Engineer: The target is a copper-binding protein from Alcaligenaceae, possibly one domain of it, and the binder is a nanobody.

Target: MKKALLGLLLAAGSTVAFGQAVGSGKGEVRRIDTAKSTIAIKHGEIADLGLPAVTLVYDIPANLLSGIKPGDKVSFTAKHENKKYIITEIKK

Starting binder: DVQLVESGGGLVQPGGSLRLSCAASGRTSSIKEMGWFRQAPGKEREFIGAIDLSDGEIYYALSEYGRFTISRDNSKNTLYLQMNSLRPEDTAVYYCAASRTEGDFGPIAYDYWGQGTLVTVSS

Structure prediction before any mutation:
Amino acid sequence: MKKALLGLLLAAGSTVAFGQAVGSGKGEVRRIDTAKSTIAIKHGEIADLGLPAVTLVYDIPANLLSGIKPGDKVSFTAKHENKKYIITEIKK
Amino acid sequence: DVQLVESGGGLVQPGGSLRLSCAASGRTSSIKEMGWFRQAPGKEREFIGAIDLSDGEIYYALSEYGRFTISRDNSKNTLYLQMNSLRPEDTAVYYCAASRTEGDFGPIAYDYWGQGTLVTVSS
């Protein structure tokens, strides 16, 4: 049983580390390039990353591509670091 | 066959803008995708972005998102690249490319290439 005592504040789901931004979104996988470890996702606005509704090519660790194919609807988390957007979590 | 001709390159100051054009002619009905690449001295050709001609969906490379915009004139076989907030590292030959298939955004997937137009960003 969850209780909210002493006015504890619920933090938003997004975490911003020093020197980078993190955001989550939902979208449809459009294309995958396993050789370059990239994935194109058509998604709506991701305000925490300053992204409008757009189809972008994201960098993604190869181990996160397993079982994902074009046409899949996904939820994902990405970070913006060193002028790149890198997926850190993705699931169908 | 298909011919692609780029234009609009030139010398520009840092922070400036250029609009590149790519005119496609010939048997253009076979083209499924058009895109922009660039090649700086000593580097491999780098994908900038592409448009899928079947549904108009535009794909961007993340490293250039926000500064470069792709558009197309629906009444013409012309692809545009609007480049804003240019930096010295954007100095390169810019290429238009076209494919008869959906590509993987690598240069090998593209069947037709323009001659390129040089963009120099220097103070």

Where is the site?

Analyst: Mostly on strands, where target R30 and R31 meet the binder's acidic and aromatic side chains. Binder framework residues cover a hydrophobic patch around target V54 and L56. Every structure and outcome here is computed, not measured.

Engineer: The first round edits the binder's CDR3 with D104→T. What happens?

Analyst: It ranks about the same. Threonine rests against target D33 and removes a like-charge pairing, but brings no clear gain, so the start remains the current lead.

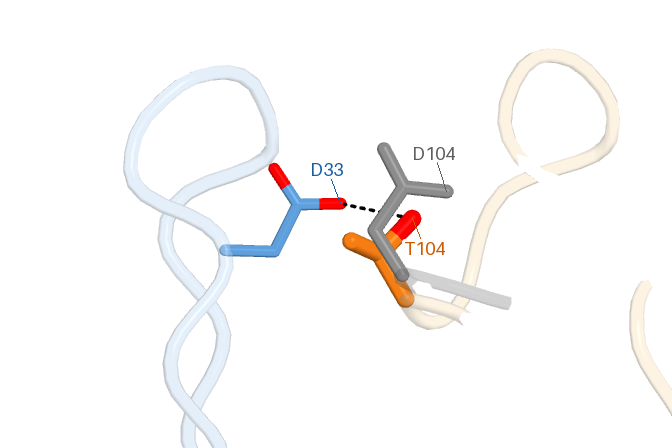
D104→T beside target D33, with the old side chain gray, the new one orange and target residues blue. Throughout, dashed lines are the polar contacts of just the one model drawn; only those that persist from model to model count as bonds in the text.

Engineer: And F105→Y?

Analyst: The modelled interaction gets weaker. Phenylalanine lies against target R31 and V57, while the tyrosine variant cannot be placed reliably. Its added hydroxyl may suit that spot poorly.

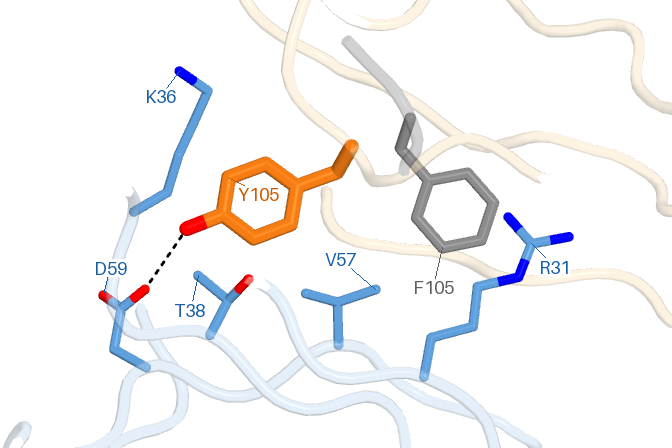
F105→Y with target R31, K36, T38, V57 and D59.

Engineer: What about D104→V with G106→L?

Analyst: That ranks worse. Binder D104 sits near target D33, and G106 grazes target K36. The variant's pose is uncertain, and neither edit can be blamed alone.

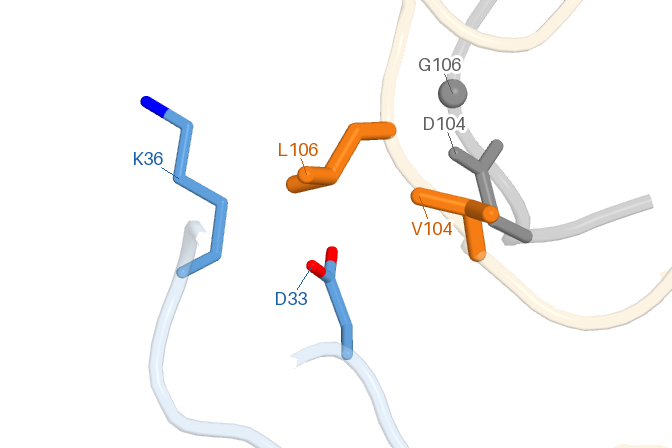
D104→V and G106→L with target D33 and K36.

Engineer: Does reversing the charge with D104→K matter?

Analyst: Predicted binding is essentially unchanged. Lysine touches target D33 without forming a salt bridge, so an opposite charge nearby seems insufficient.

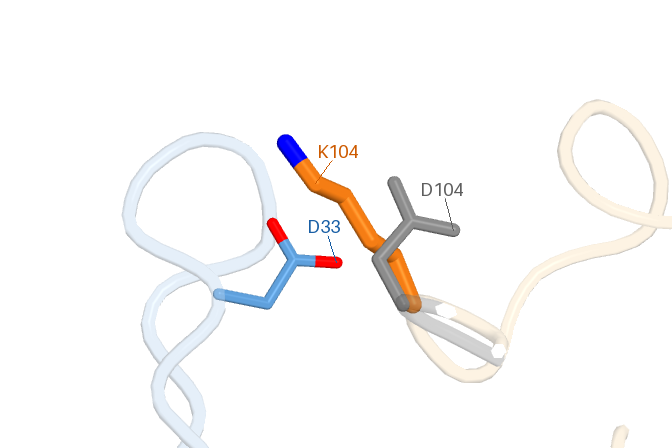
D104→K with target D33.

Engineer: How do D52→E and E57→D fare in CDR2?

Analyst: They are expected to hurt. Binder D52 forms a salt bridge with target R31, while E57 bridges to target R30 and hydrogen-bonds to T55. The variant keeps both charges but has no dependable pose, suggesting that side-chain reach matters.

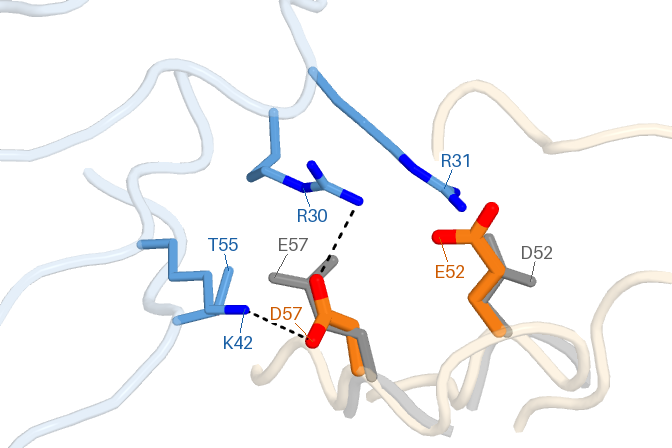
D52→E and E57→D with target R30, R31, K42 and T55.

Engineer: And Y59→S with F105→D?

Analyst: The design ranks far worse. Binder Y59 covers target R30, R31, A40 and T55, and F105 meets target R31 and V57. Small polar replacements probably forfeit that packing, though their placement is unresolved.

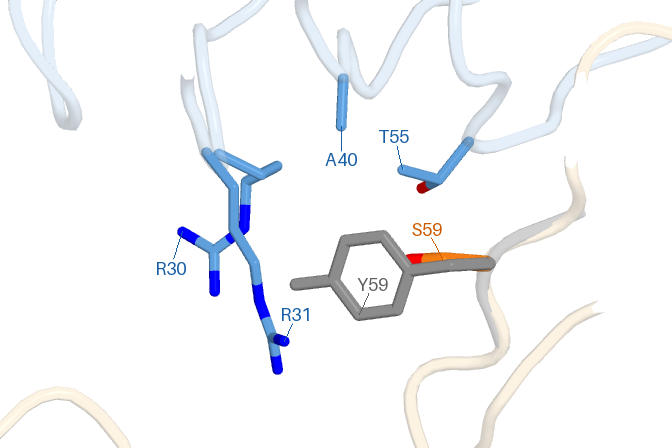
Y59→S laid onto the earlier design's pose, with target R30, R31, A40 and T55.

Engineer: What comes of E33→D with E102→R?

Analyst: The modelled interaction gets stronger, making this the current lead. The shorter CDR1 acid keeps its salt bridge to target R31, and binder D104 now rests against target D33. Position 102 trades packing against target R31 for a positive charge near target R30 and R31, so the contacts offer no simple explanation.

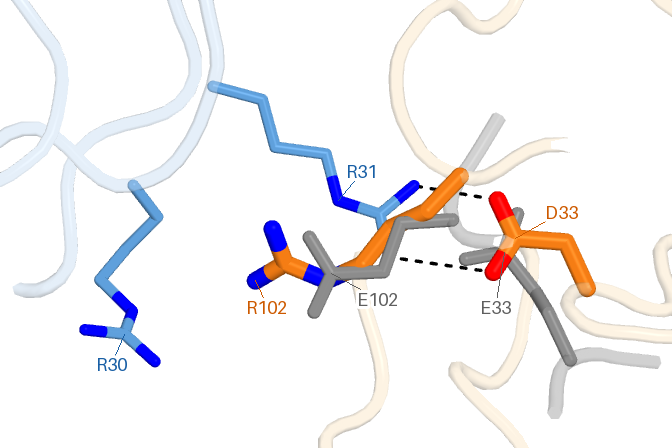
E33→D and E102→R with target R30 and R31.

Engineer: From there, what does F105→L do?

Analyst: It is predicted to diminish binding, and the pose becomes uncertain. Leucine is still hydrophobic, so target R31 and V57 may prefer a flat ring, apparently one without tyrosine's hydroxyl.

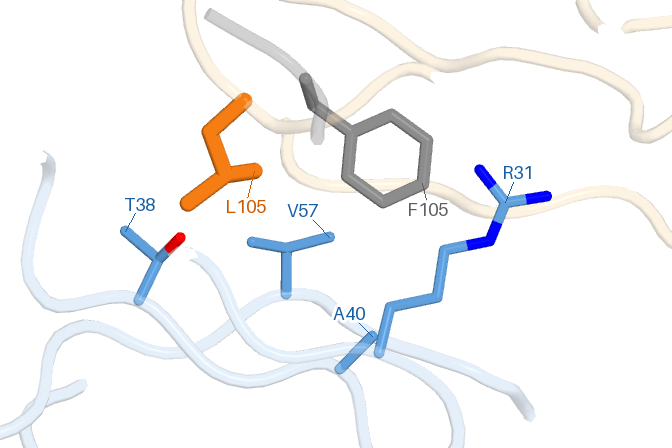
F105→L laid onto the earlier design's pose, with target R31, T38, A40 and V57.

Engineer: What about D104→T on this background?

Analyst: It ranks better and is carried forward. Threonine stays against target D33 without the like charge. Relief of repulsion may count for more now that the aspartate it replaces presses against that residue, which could explain the earlier neutral result.

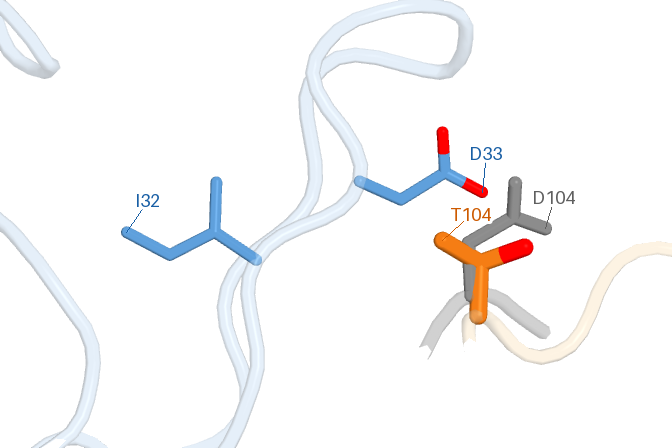
D104→T with target I32 and D33.

Engineer: And returning the binder's CDR1 acid with D33→E?

Analyst: The modelled interaction weakens. Both acids form a salt bridge with target R31, so the shorter one presumably fits the geometry better.

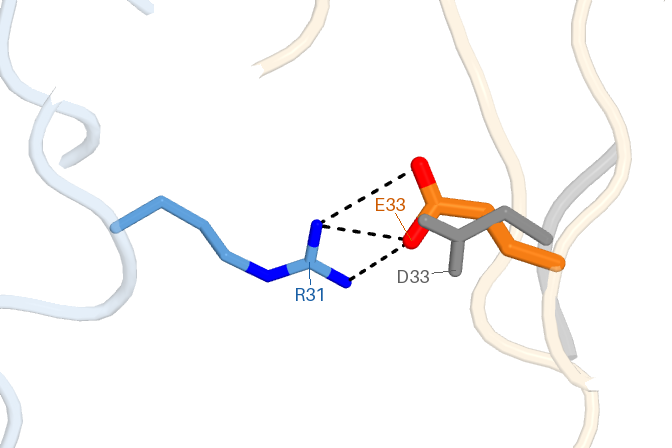
Binder D33→E with target R31.

Engineer: How about binder D33→N with Y59→D?

Analyst: That ranks far worse, with no trustworthy pose. Asparagine removes a charge paired with target R31. Aspartate removes the tyrosine's broad packing and the hydrogen bond it makes to target R31 in the current lead. Either loss could contribute.

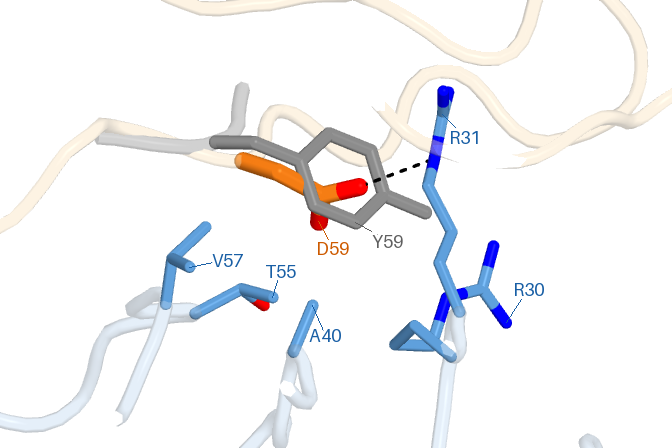
Y59→D with target R30, R31, A40, T55 and V57.

Engineer: What does I58→T do?

Analyst: It is expected to hurt a great deal. Both side chains only brush target T55, so contacts do not explain it. Isoleucine may support the fold that positions binder E57 and Y59.

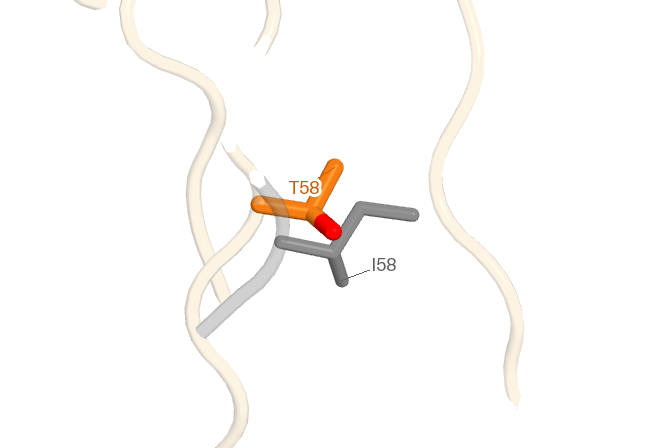
I58→T, with no target residue near enough to draw.

Engineer: And E57→D with T104→N?

Analyst: The pair ranks worse. Aspartate keeps the salt bridge to target R30 and the hydrogen bond to T55, but loses packing against both. Asparagine only skims target R31 and D33. Looser packing at either position may outweigh a new contact between binder F105 and target T38.

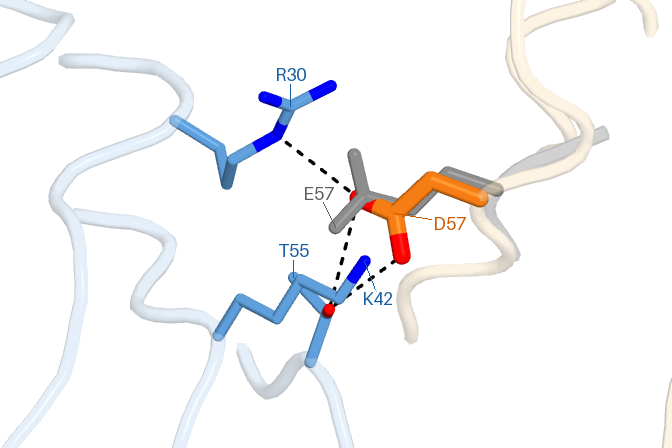
E57→D with target R30, K42 and T55.

Engineer: What about R102→E alone?

Analyst: It is predicted to diminish binding, even though a like-charge pairing gives way to packing and a salt bridge with target R31. Elsewhere, binder K32 comes near that arginine, and binder E57 and Y60 lose packing against target T55 and V54, respectively. Those shifts may cost more than the bridge earns.

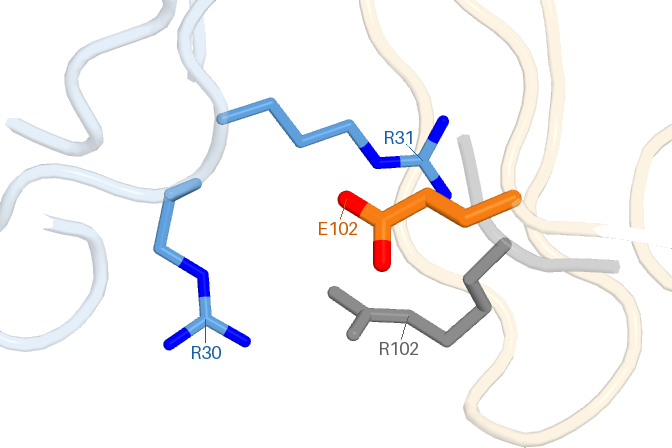
R102→E with target R30 and R31.

Engineer: How do S99→A and G106→A fare?

Analyst: Together they are predicted to boost binding, and both join the current lead. Position 99 still makes no steady contact, and 106 still grazes target D33 and K36. Binder Y65 gains packing against target V54, while Y59 loses its hydrogen bond to target R31. The alanines may steady CDR3, but neither is isolated.

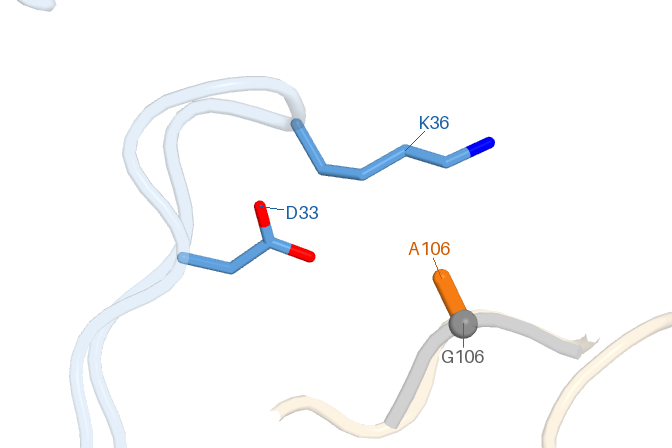
G106→A with target D33 and K36.

Engineer: And R102→E with T104→L?

Analyst: The modelled interaction gets much weaker. Glutamate again bridges to target R31, with binder K32 again nearby, and leucine touches target D33 as threonine does. Binder Y59 regains its hydrogen bond and F105 reaches target D33, so the contacts leave so large a drop unexplained.

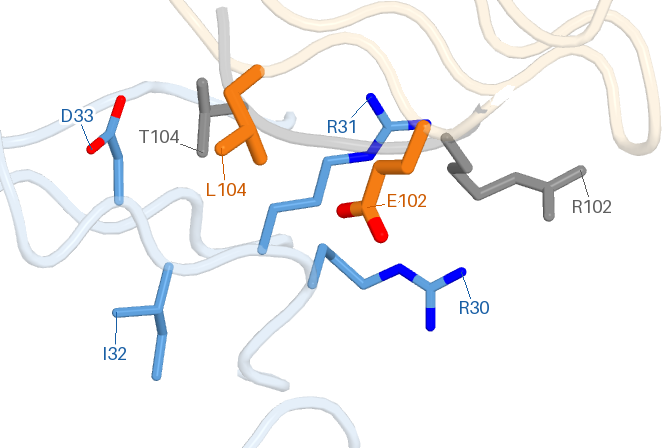
R102→E and T104→L with target R30, R31, I32 and D33.

Engineer: Which design is best overall?

Analyst: The one carrying E33→D, S99→A, E102→R, D104→T and G106→A. It ranks far better than the start, with a confidently predicted interface.

Final binder: DVQLVESGGGLVQPGGSLRLSCAASGRTSSIKDMGWFRQAPGKEREFIGAIDLSDGEIYYALSEYGRFTISRDNSKNTLYLQMNSLRPEDTAVYYCAAARTRGTFAPIAYDYWGQGTLVTVSS

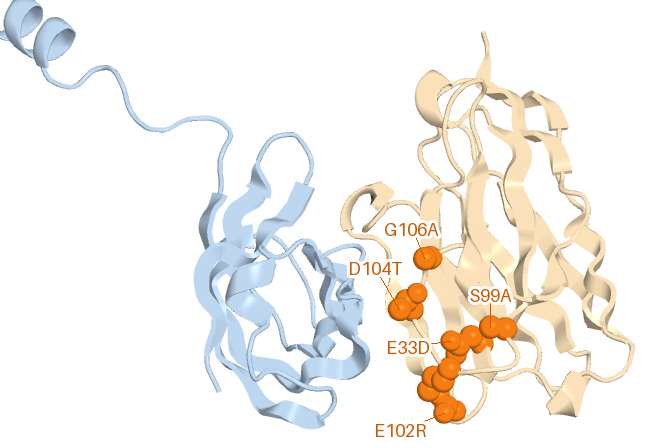
The final complex, target pale blue and binder pale orange, with side chains that differ from the start as orange spheres.

Engineer: What does this target want from a binder?

Analyst: The predictions favor acids of suitable length around the target's arginines: binder D33 and D52 for R31, and D55 and E57 for R30. They also favor the rings of binder Y59 and F105 alongside. Framework Y60, L62 and Y65, never edited here, cover the hydrophobic patch, with Y60 making backbone hydrogen bonds to target T55 and V57.

In CDR3, they prefer arginine at 102, threonine at 104 in that setting, and the alanine pair at 99 and 106. They disfavor replacing binder F105, threonine at 58, and the combinations that remove Y59's ring or shorten E57. Glutamate at 102 is also disfavored, despite its added salt bridge.